# Covering a greasy, arginine-lined surface with a two-helix minibinder

This site presents a broad patch of leucine, phenylalanine, isoleucine and proline, with arginines along its edge. A binder has to cover the nonpolar part without burying charges or leaving polar groups short of partners. The target is an SRPBCC family protein from an Anaerolineae bacterium, possibly a single domain of it. All the structures and binding outcomes here come from computation, and none from experiment.

Target sequence: MMKTFEHRSIIPGSAEQVMAFYATPNAPTKLTPPPIFFQINDDRRRSIKDGELEFTLWFGPIPFRWLSRHEPGSIEHSFIDRMLTGPMATWVHEHIVRDVPDGVEITDRIQIAHKGGIVGVFTRLFFDGLPLRLLFNFRQMATRAAVRRMTGQHTL

Starting minibinder: MEEEEEMTEEEREEIERLLELYKKKMKEFVVEMREEMRKEGFSKGEIDKFLKFIKKMERLFRDTLKFL

The two are predicted to dock like this:
């Protein structure tokens, strides 16, 4: 069964700053909470909006290999991360970033379907509903911290 | 010098509420995982060992989010 997950937040900063952060090589690592470990296997992206990224998510000793294609999103400051092969039946993640009066609004919209069997039970524990909301609350905090570092000089 | 990794009190409270709900969801998933592993022919011992590992991983995940 396919469903749509959505997480929306507003942080200080600009859409340009958030998109620049997402384009950095280490952004996925900073956005992945321990004890989950993000390992880049092969990065063939030409930009955040174009190309393929192969990575492994490690849940302790358990690896989950993903092949993802990055595509342009629905607006200027947006992109899609589409799983081509991996542990989900469907995972299509649009990142939408918009300047708003109070800062920058980040919308994560994900089309999700789980496989059957053991893999599906496992992915429902981490990549759906409340667990996924926890993951994106973490990502919100990590993004806020990263953008803050981009905007100012630190005091001594 | 200055720490920039500060969570608001409201964000901390929201994470803790979600973590309590996650414990309940974990119980449901344990029941379902046991059934699926049994269907695939895993022994009771193998299932028990795997579920113990998964519960440990969930505890580490909760602890990590509490200290962010």

The binder's first helix runs along the target's helical surface from I118 to R144, while its second mainly meets the region around target P33 to P35 and F59 to I62. Each candidate is built from, and compared with, the best design so far, called the incumbent. Every change refers to a binder position.

## Candidate 1

E2→L + F29→L is predicted to stabilize the complex greatly and becomes the incumbent. Position 2, in the N-terminal loop, has no steady target contact before or after. In the first helix, F29 lies against target R124 and L125; leucine keeps both and also reaches target V121. A branched side chain may fit there better than a flat ring, though the two changes are not tested separately.

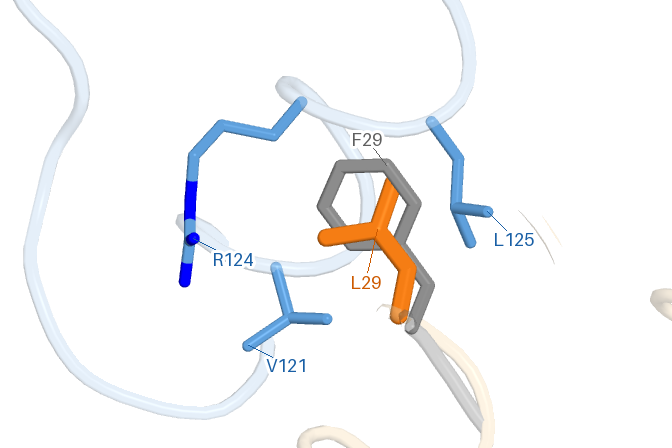
F29→L beside target V121, R124 and L125, with the old side chain gray, the new one orange and target residues blue. Dashes in these pictures mark polar contacts in a single prediction; the description keeps to bonds found in a majority of the models.

## Candidate 2

E6→H + K25→Y ranks higher, and both changes are carried forward. K25, in the first helix, only grazes target L130. Tyrosine rests against target R124, L130 and P131 and hydrogen bonds to the R124 backbone, so it plausibly serves both the nonpolar and polar needs of this spot. Loop position 6 also gains a hydrogen bond, from its own backbone to target R144, so either change could contribute.

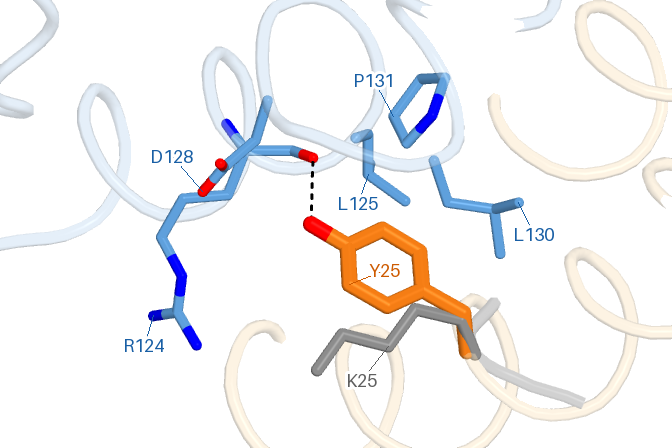
K25→Y with target R124, L125, D128, L130 and P131.

## Candidate 3

The calculation strongly disfavors E3→S + L29→R, and the incumbent stays. The model cannot place this binder with confidence, so there are no new contacts to read. Binder E3 has no steady target partner, whereas L29 sits among target V121, R124 and L125. A positive charge beside both hydrocarbon and another arginine is the likelier problem.

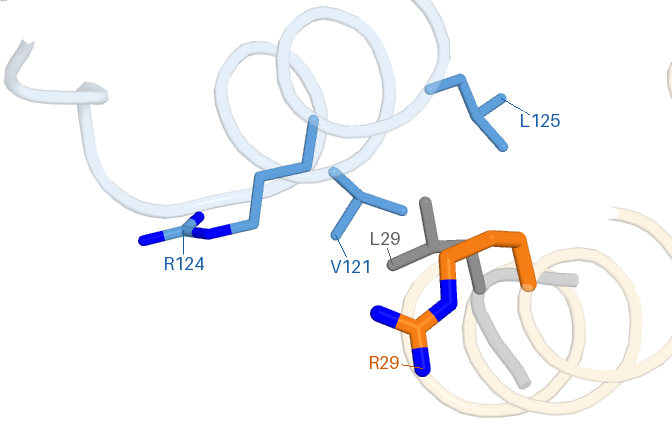
L29→R with target V121, R124 and L125.

## Candidate 4

L19→P + L21→E scores far below the incumbent and is dropped. These first-helix leucines cover target L134 and L130, respectively, and neither replacement holds a contact. Proline tends to disrupt a helix, and glutamate is a poor partner for leucine. The damage appears to spread, since binder H6, M7 and E11 lose contacts with target M141 and R144.

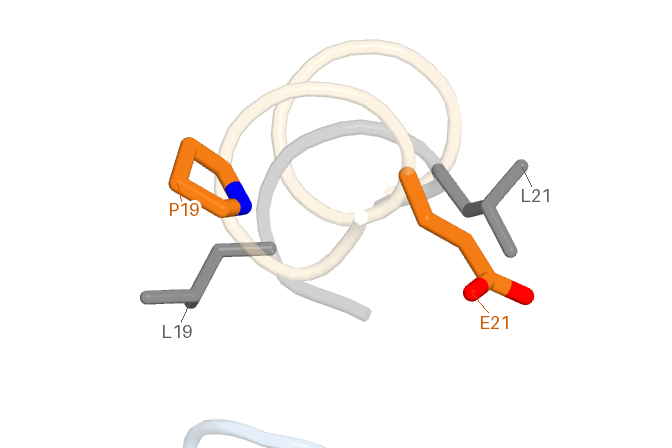
L19→P and L21→E, with the old binder overlaid on the new pose and no target residue near enough to draw.

## Candidate 5

M1→S + E3→K + E20→K is expected to hurt, so it is set aside. None of these positions, in the N-terminal loop and first helix, steadily touches the target before or after. Elsewhere, binder E14 loses its salt bridge to target R133 and binder L18 leaves target L130. Added positive charge may suit this arginine-rich site poorly, but the contacts give no direct explanation.

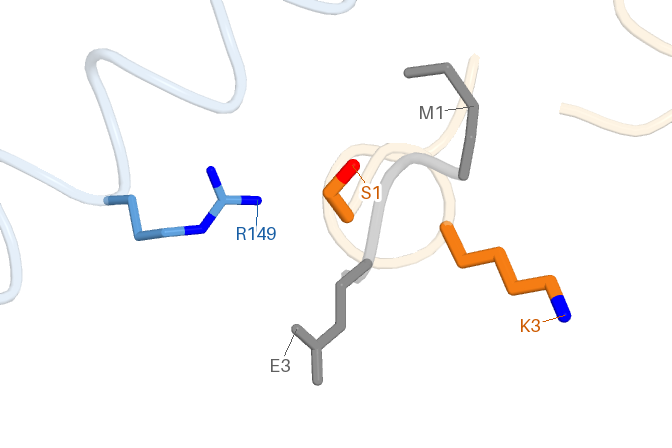
M1→S and E3→K with target R149, the old binder overlaid on the new pose.

## Candidate 6

E3→K + E32→S is predicted to destabilize the complex severely and is not kept. Position 3 still touches nothing steadily. E32, in the first helix, leans on target V121 and forms a salt bridge with target R124; serine does neither. It may simply be too short, although E3→K could share the blame.

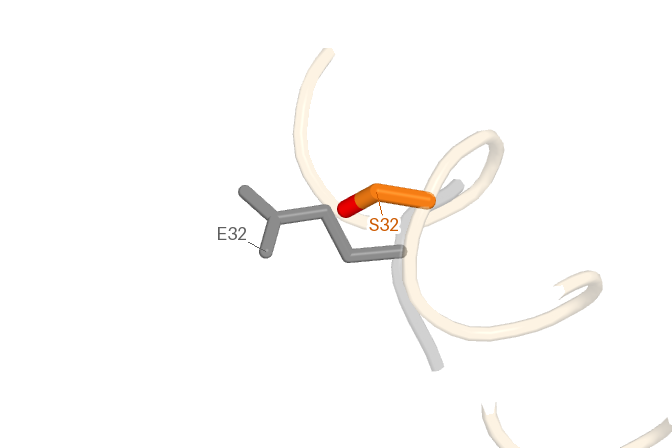
E32→S, with the old binder overlaid on the new pose and no target residue within drawing range.

## Candidate 7

With E3→A + Y22→F, the design ranks far lower, leaving the incumbent in place. Y22, in the first helix, contacts target L130, P131 and L134 and hydrogen bonds to the backbone of target L125. Phenylalanine retains P131 and L134 but loses L130 and the hydrogen bond. Neighboring binder residues lose contacts too, suggesting that the hydroxyl helps position the helix. Position 3 makes no steady contact, yet its effect cannot be excluded.

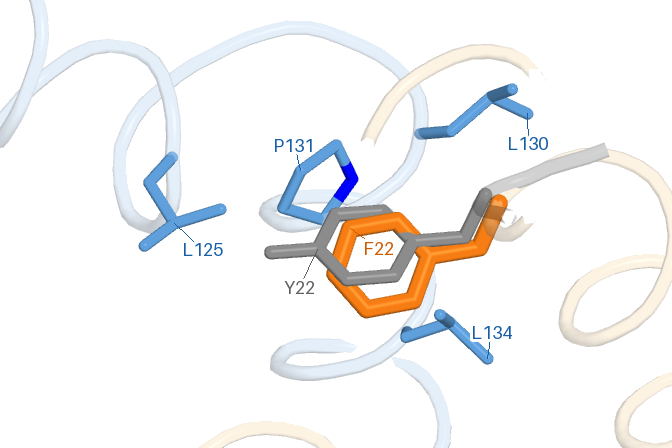
Y22→F with target L125, L130, P131 and L134.

## Candidate 8

L60→F + L68→P ranks about level with the incumbent and is not adopted. In the second helix, phenylalanine adds target P34 to leucine's contact with P35. At the C-terminus, proline keeps target F138 but gives up M141. A gain and a loss may cancel, or neither may matter much.

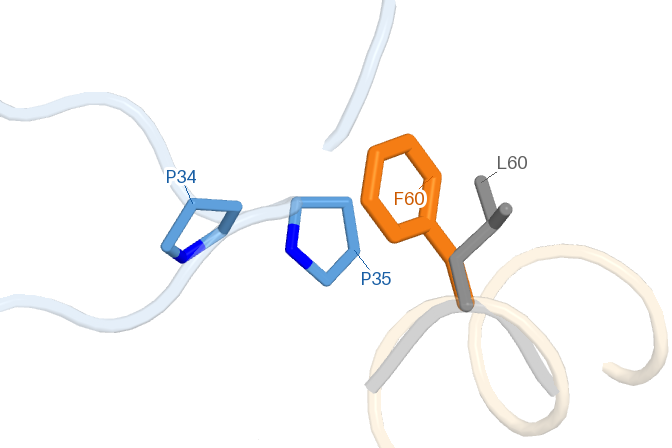
L60→F with target P34 and P35.

## Candidate 9

L29→F + F42→Y is expected to hurt badly and is discarded. Restoring phenylalanine at 29 keeps target R124 and L125 but forfeits V121, and binder Y25 stops resting against R124. Position 42, in the loop between the helices, touches target I118 with either ring. Together with candidate 1, this points toward leucine at 29, though the added hydroxyl at 42 may carry its own cost.

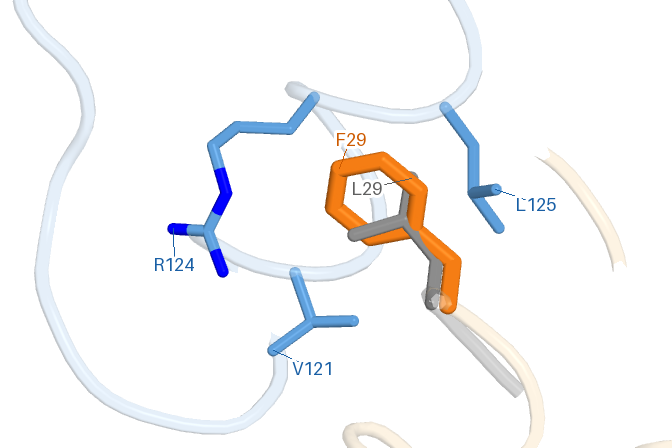
L29→F with target V121, R124 and L125.

## Candidate 10

L2→Q + E32→I is heavily disfavored by the calculation, and the incumbent stands. Position 2 goes from no steady contact to brushing target R149. Isoleucine at 32 loses both target V121 and the salt bridge to R124, while binder Y22 loses its hydrogen bond to target L125. A nonpolar side chain at 32 evidently does not guarantee contact with the valine; reach may matter more.

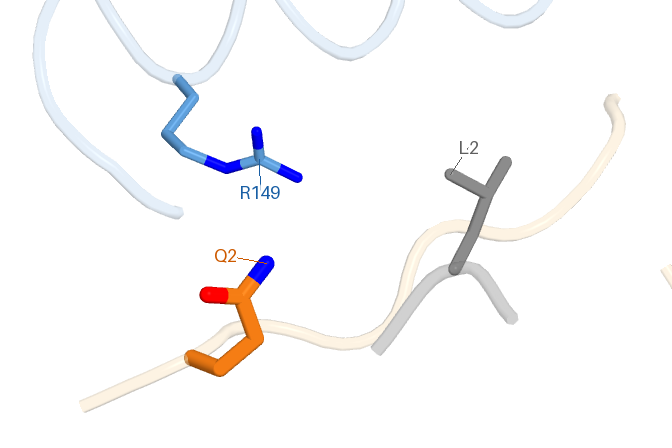
L2→Q with target R149, the old binder overlaid on the new pose.

## Candidate 11

E5→I + M26→V + M57→L scores above the incumbent and replaces it. In the N-terminal loop, E5 touches target A145, whereas isoleucine settles against target F138, M141 and A142. Position 26, in the first helix, keeps target L125. In the second helix, leucine at 57 retains target P35 and F59 and adds F122 and F126. Broader nonpolar coverage probably outweighs a few contacts lost along that helix, but no single change can be credited.

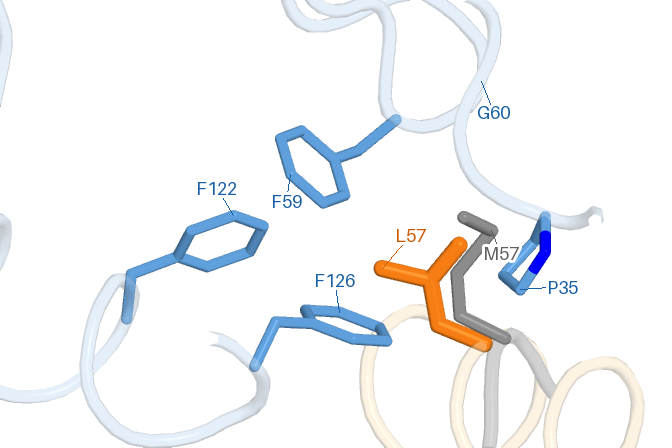
M57→L with target P35, F59, G60, F122 and F126.

## Candidate 12

H6→E + E36→N leaves predicted stability essentially unchanged, so the incumbent remains. Glutamate at 6 keeps the backbone hydrogen bond to target R144, which needs no particular side chain, and adds a salt bridge to target R148. Asparagine at 36, late in the first helix, keeps target G117 but loses I118. The extra ion pair brings no net gain in this combination.

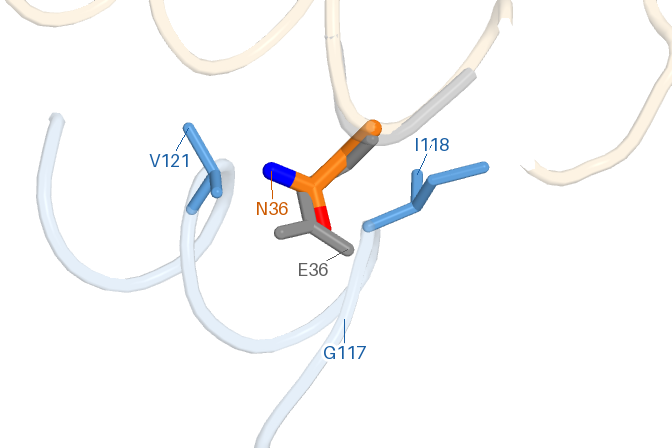
E36→N with target G117, I118 and V121.

## Candidate 13

M1→L + L18→M scores about the same as the incumbent and is not kept. Methionine at 18 covers the same target residues as leucine, L130, R133 and L134, so this first-helix position seems to accept either. Position 1, previously free, only skims target K30 and R149. A few contacts lost elsewhere along the helix carry no evident net cost.

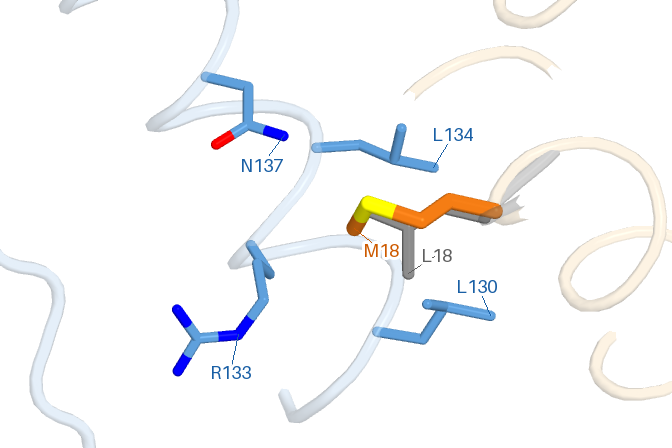
L18→M with target L130, R133, L134 and N137.

## Candidate 14

T8→Y + E32→Q is expected neither to help nor to hurt, and the incumbent is retained. Tyrosine at loop position 8 lies against target R144, which threonine only grazes. Glutamine at 32 loses the salt bridge to target R124 but, unlike serine and isoleucine, stays on V121. A long polar side chain may therefore matter more than the charge, unless the tyrosine masks a loss.

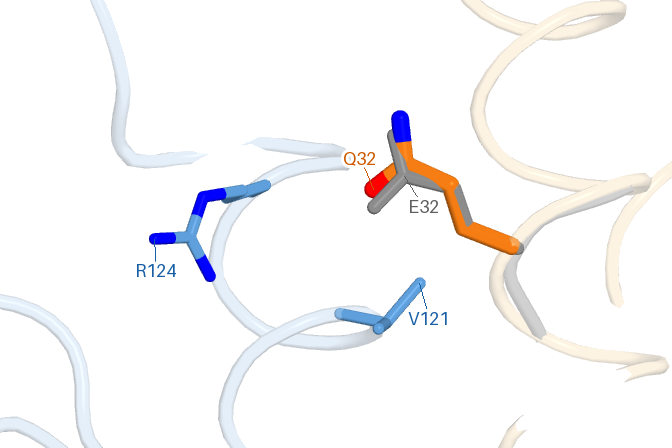
E32→Q with target V121 and R124.

## Candidate 15

M1→D + Y22→F + T64→L ranks lower and goes no further. Position 1 stays clear of the target, and leucine at 64, in the second helix, adds target P33 to the contact with P34. Phenylalanine at 22 again keeps target P131 and L134 without the hydrogen bond to L125. That recurring loss is suggestive, but binder L57 and F61 also lose some nonpolar contacts.

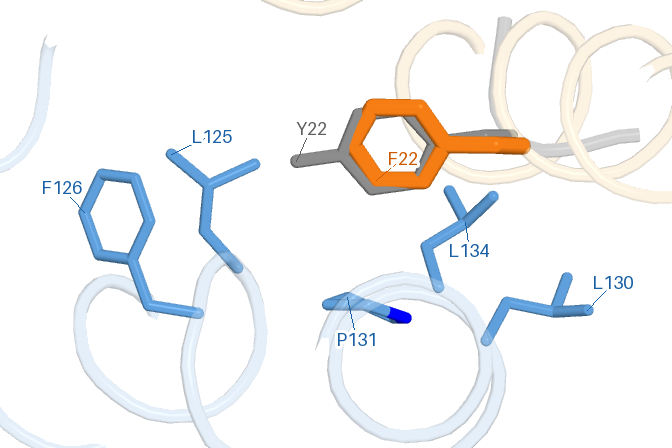
Y22→F with target L125, F126, L130, P131 and L134.

## Candidate 16

E11→L + Y22→I + I54→M is predicted to destabilize the complex sharply and is rejected. No reliable binding arrangement emerges. In the incumbent, first-helix E11 hydrogen bonds to target Q140, touches M141 and pairs with R144, while second-helix I54 rests on target L125. Leucine cannot supply E11's polar interactions, nor isoleucine Y22's hydroxyl, so several losses may be compounding.

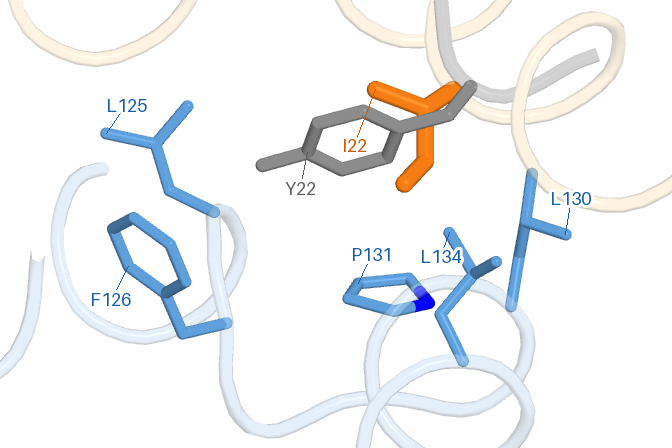
Y22→I with target L125, F126, L130, P131 and L134, the variant overlaid on the earlier design's pose.

## Candidate 17

The calculation disfavors Y22→D + E40→Y, so the incumbent holds. Aspartate at 22 touches target L130, P131 and L134, but it sets a charge against hydrocarbon and lacks the hydrogen bond to target L125. Binder L18 and L21 also leave L130. Position 40, at the end of the first helix, contacts target I118 either way, making position 22 the likelier cause.

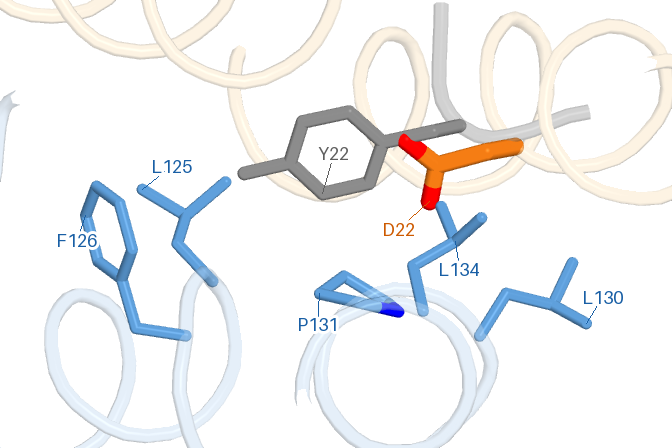
Y22→D with target L125, F126, L130, P131 and L134.

## Candidate 18

E11→A + Y22→R scores far below the incumbent and is abandoned. Alanine at 11 loses the polar links to target Q140 and R144 and only brushes M141. Arginine at 22 reaches target P131 and L134 but misses the L125 backbone. Both candidates that change 11 and 22 together fare very poorly, which hints that E11 matters without isolating it.

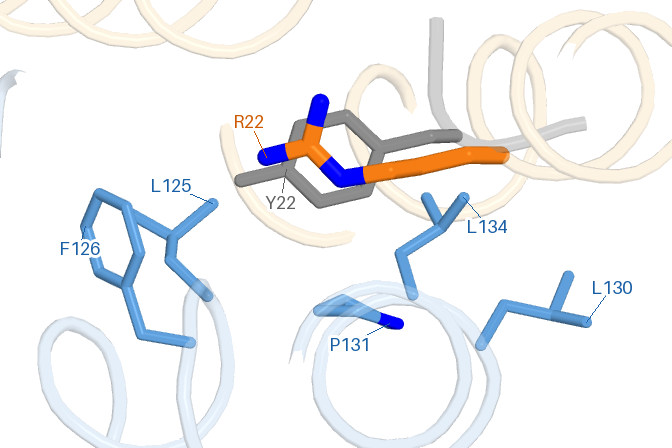
Y22→R with target L125, F126, L130, P131 and L134.

## Candidate 19

L2→F + E14→L ranks roughly even with the incumbent and is not taken up. Phenylalanine gives position 2 new contacts with target P34 and F138. In the first helix, E14 grazes target N137, and leucine grazes both R133 and N137. The contacts do not explain why the added packing brings no predicted gain, though pinning a flexible end could offset it.

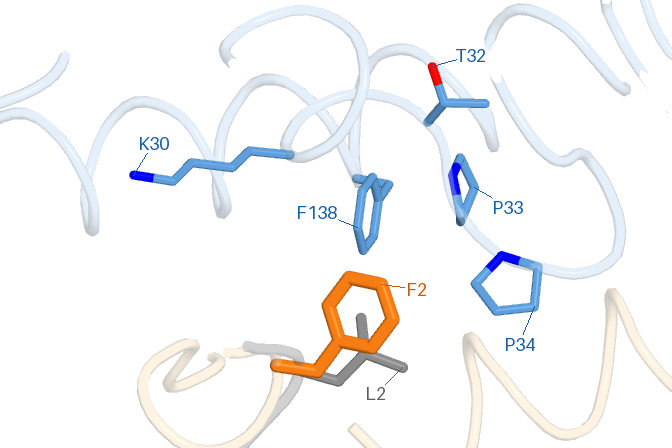
L2→F with target K30, T32, P33, P34 and F138.

## What this target wants from a binder

The best design overall is candidate 11, which ranks far higher than the start and has a confidently modelled interface. It carries E2→L, E5→I, E6→H, K25→Y, M26→V, F29→L and M57→L.

Final sequence: MLEEIHMTEEEREEIERLLELYKKYVKELVVEMREEMRKEGFSKGEIDKFLKFIKKLERLFRDTLKFL

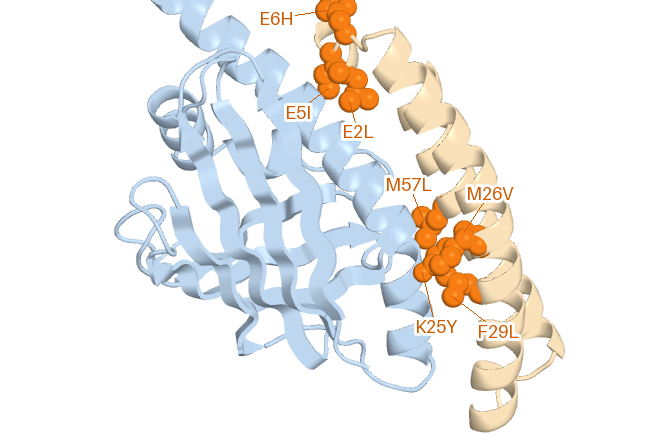
The whole final complex, with the target pale blue, the binder pale orange and side chains that differ from the start as orange spheres.

The predictions favor a continuous nonpolar face on the first helix. Binder L18, L19 and L21 cover target L130 and L134, with methionine tolerated at 18, while V26, L29 and M33 cover target V121, F122 and L125. They also favor tyrosines at binder 22 and 25, which combine ring packing with hydrogen bonds to the target backbone at L125 and R124. Every candidate replacing Y22 ranks lower, although each carries other changes too.

On the second helix, the favored design sets L57 and F61 against target P35 and the nearby phenylalanines, while its N-terminal I5 covers target F138 and M141. At the edges, the predictions favor long polar side chains facing the arginines: glutamate at binder 11 for target R144, and glutamate or glutamine at binder 32 beside target V121 and R124.

The calculations argue against proline within the first helix, charges at binder 21, 22 or 29, a ring at 29, and serine or isoleucine at 32. Replacing binder E3 also appears only in lower-ranked candidates, for reasons the contacts leave open. Extra contacts at the periphery bring little predicted benefit in several combinations, so preserving the central packing and its backbone hydrogen bonds comes first.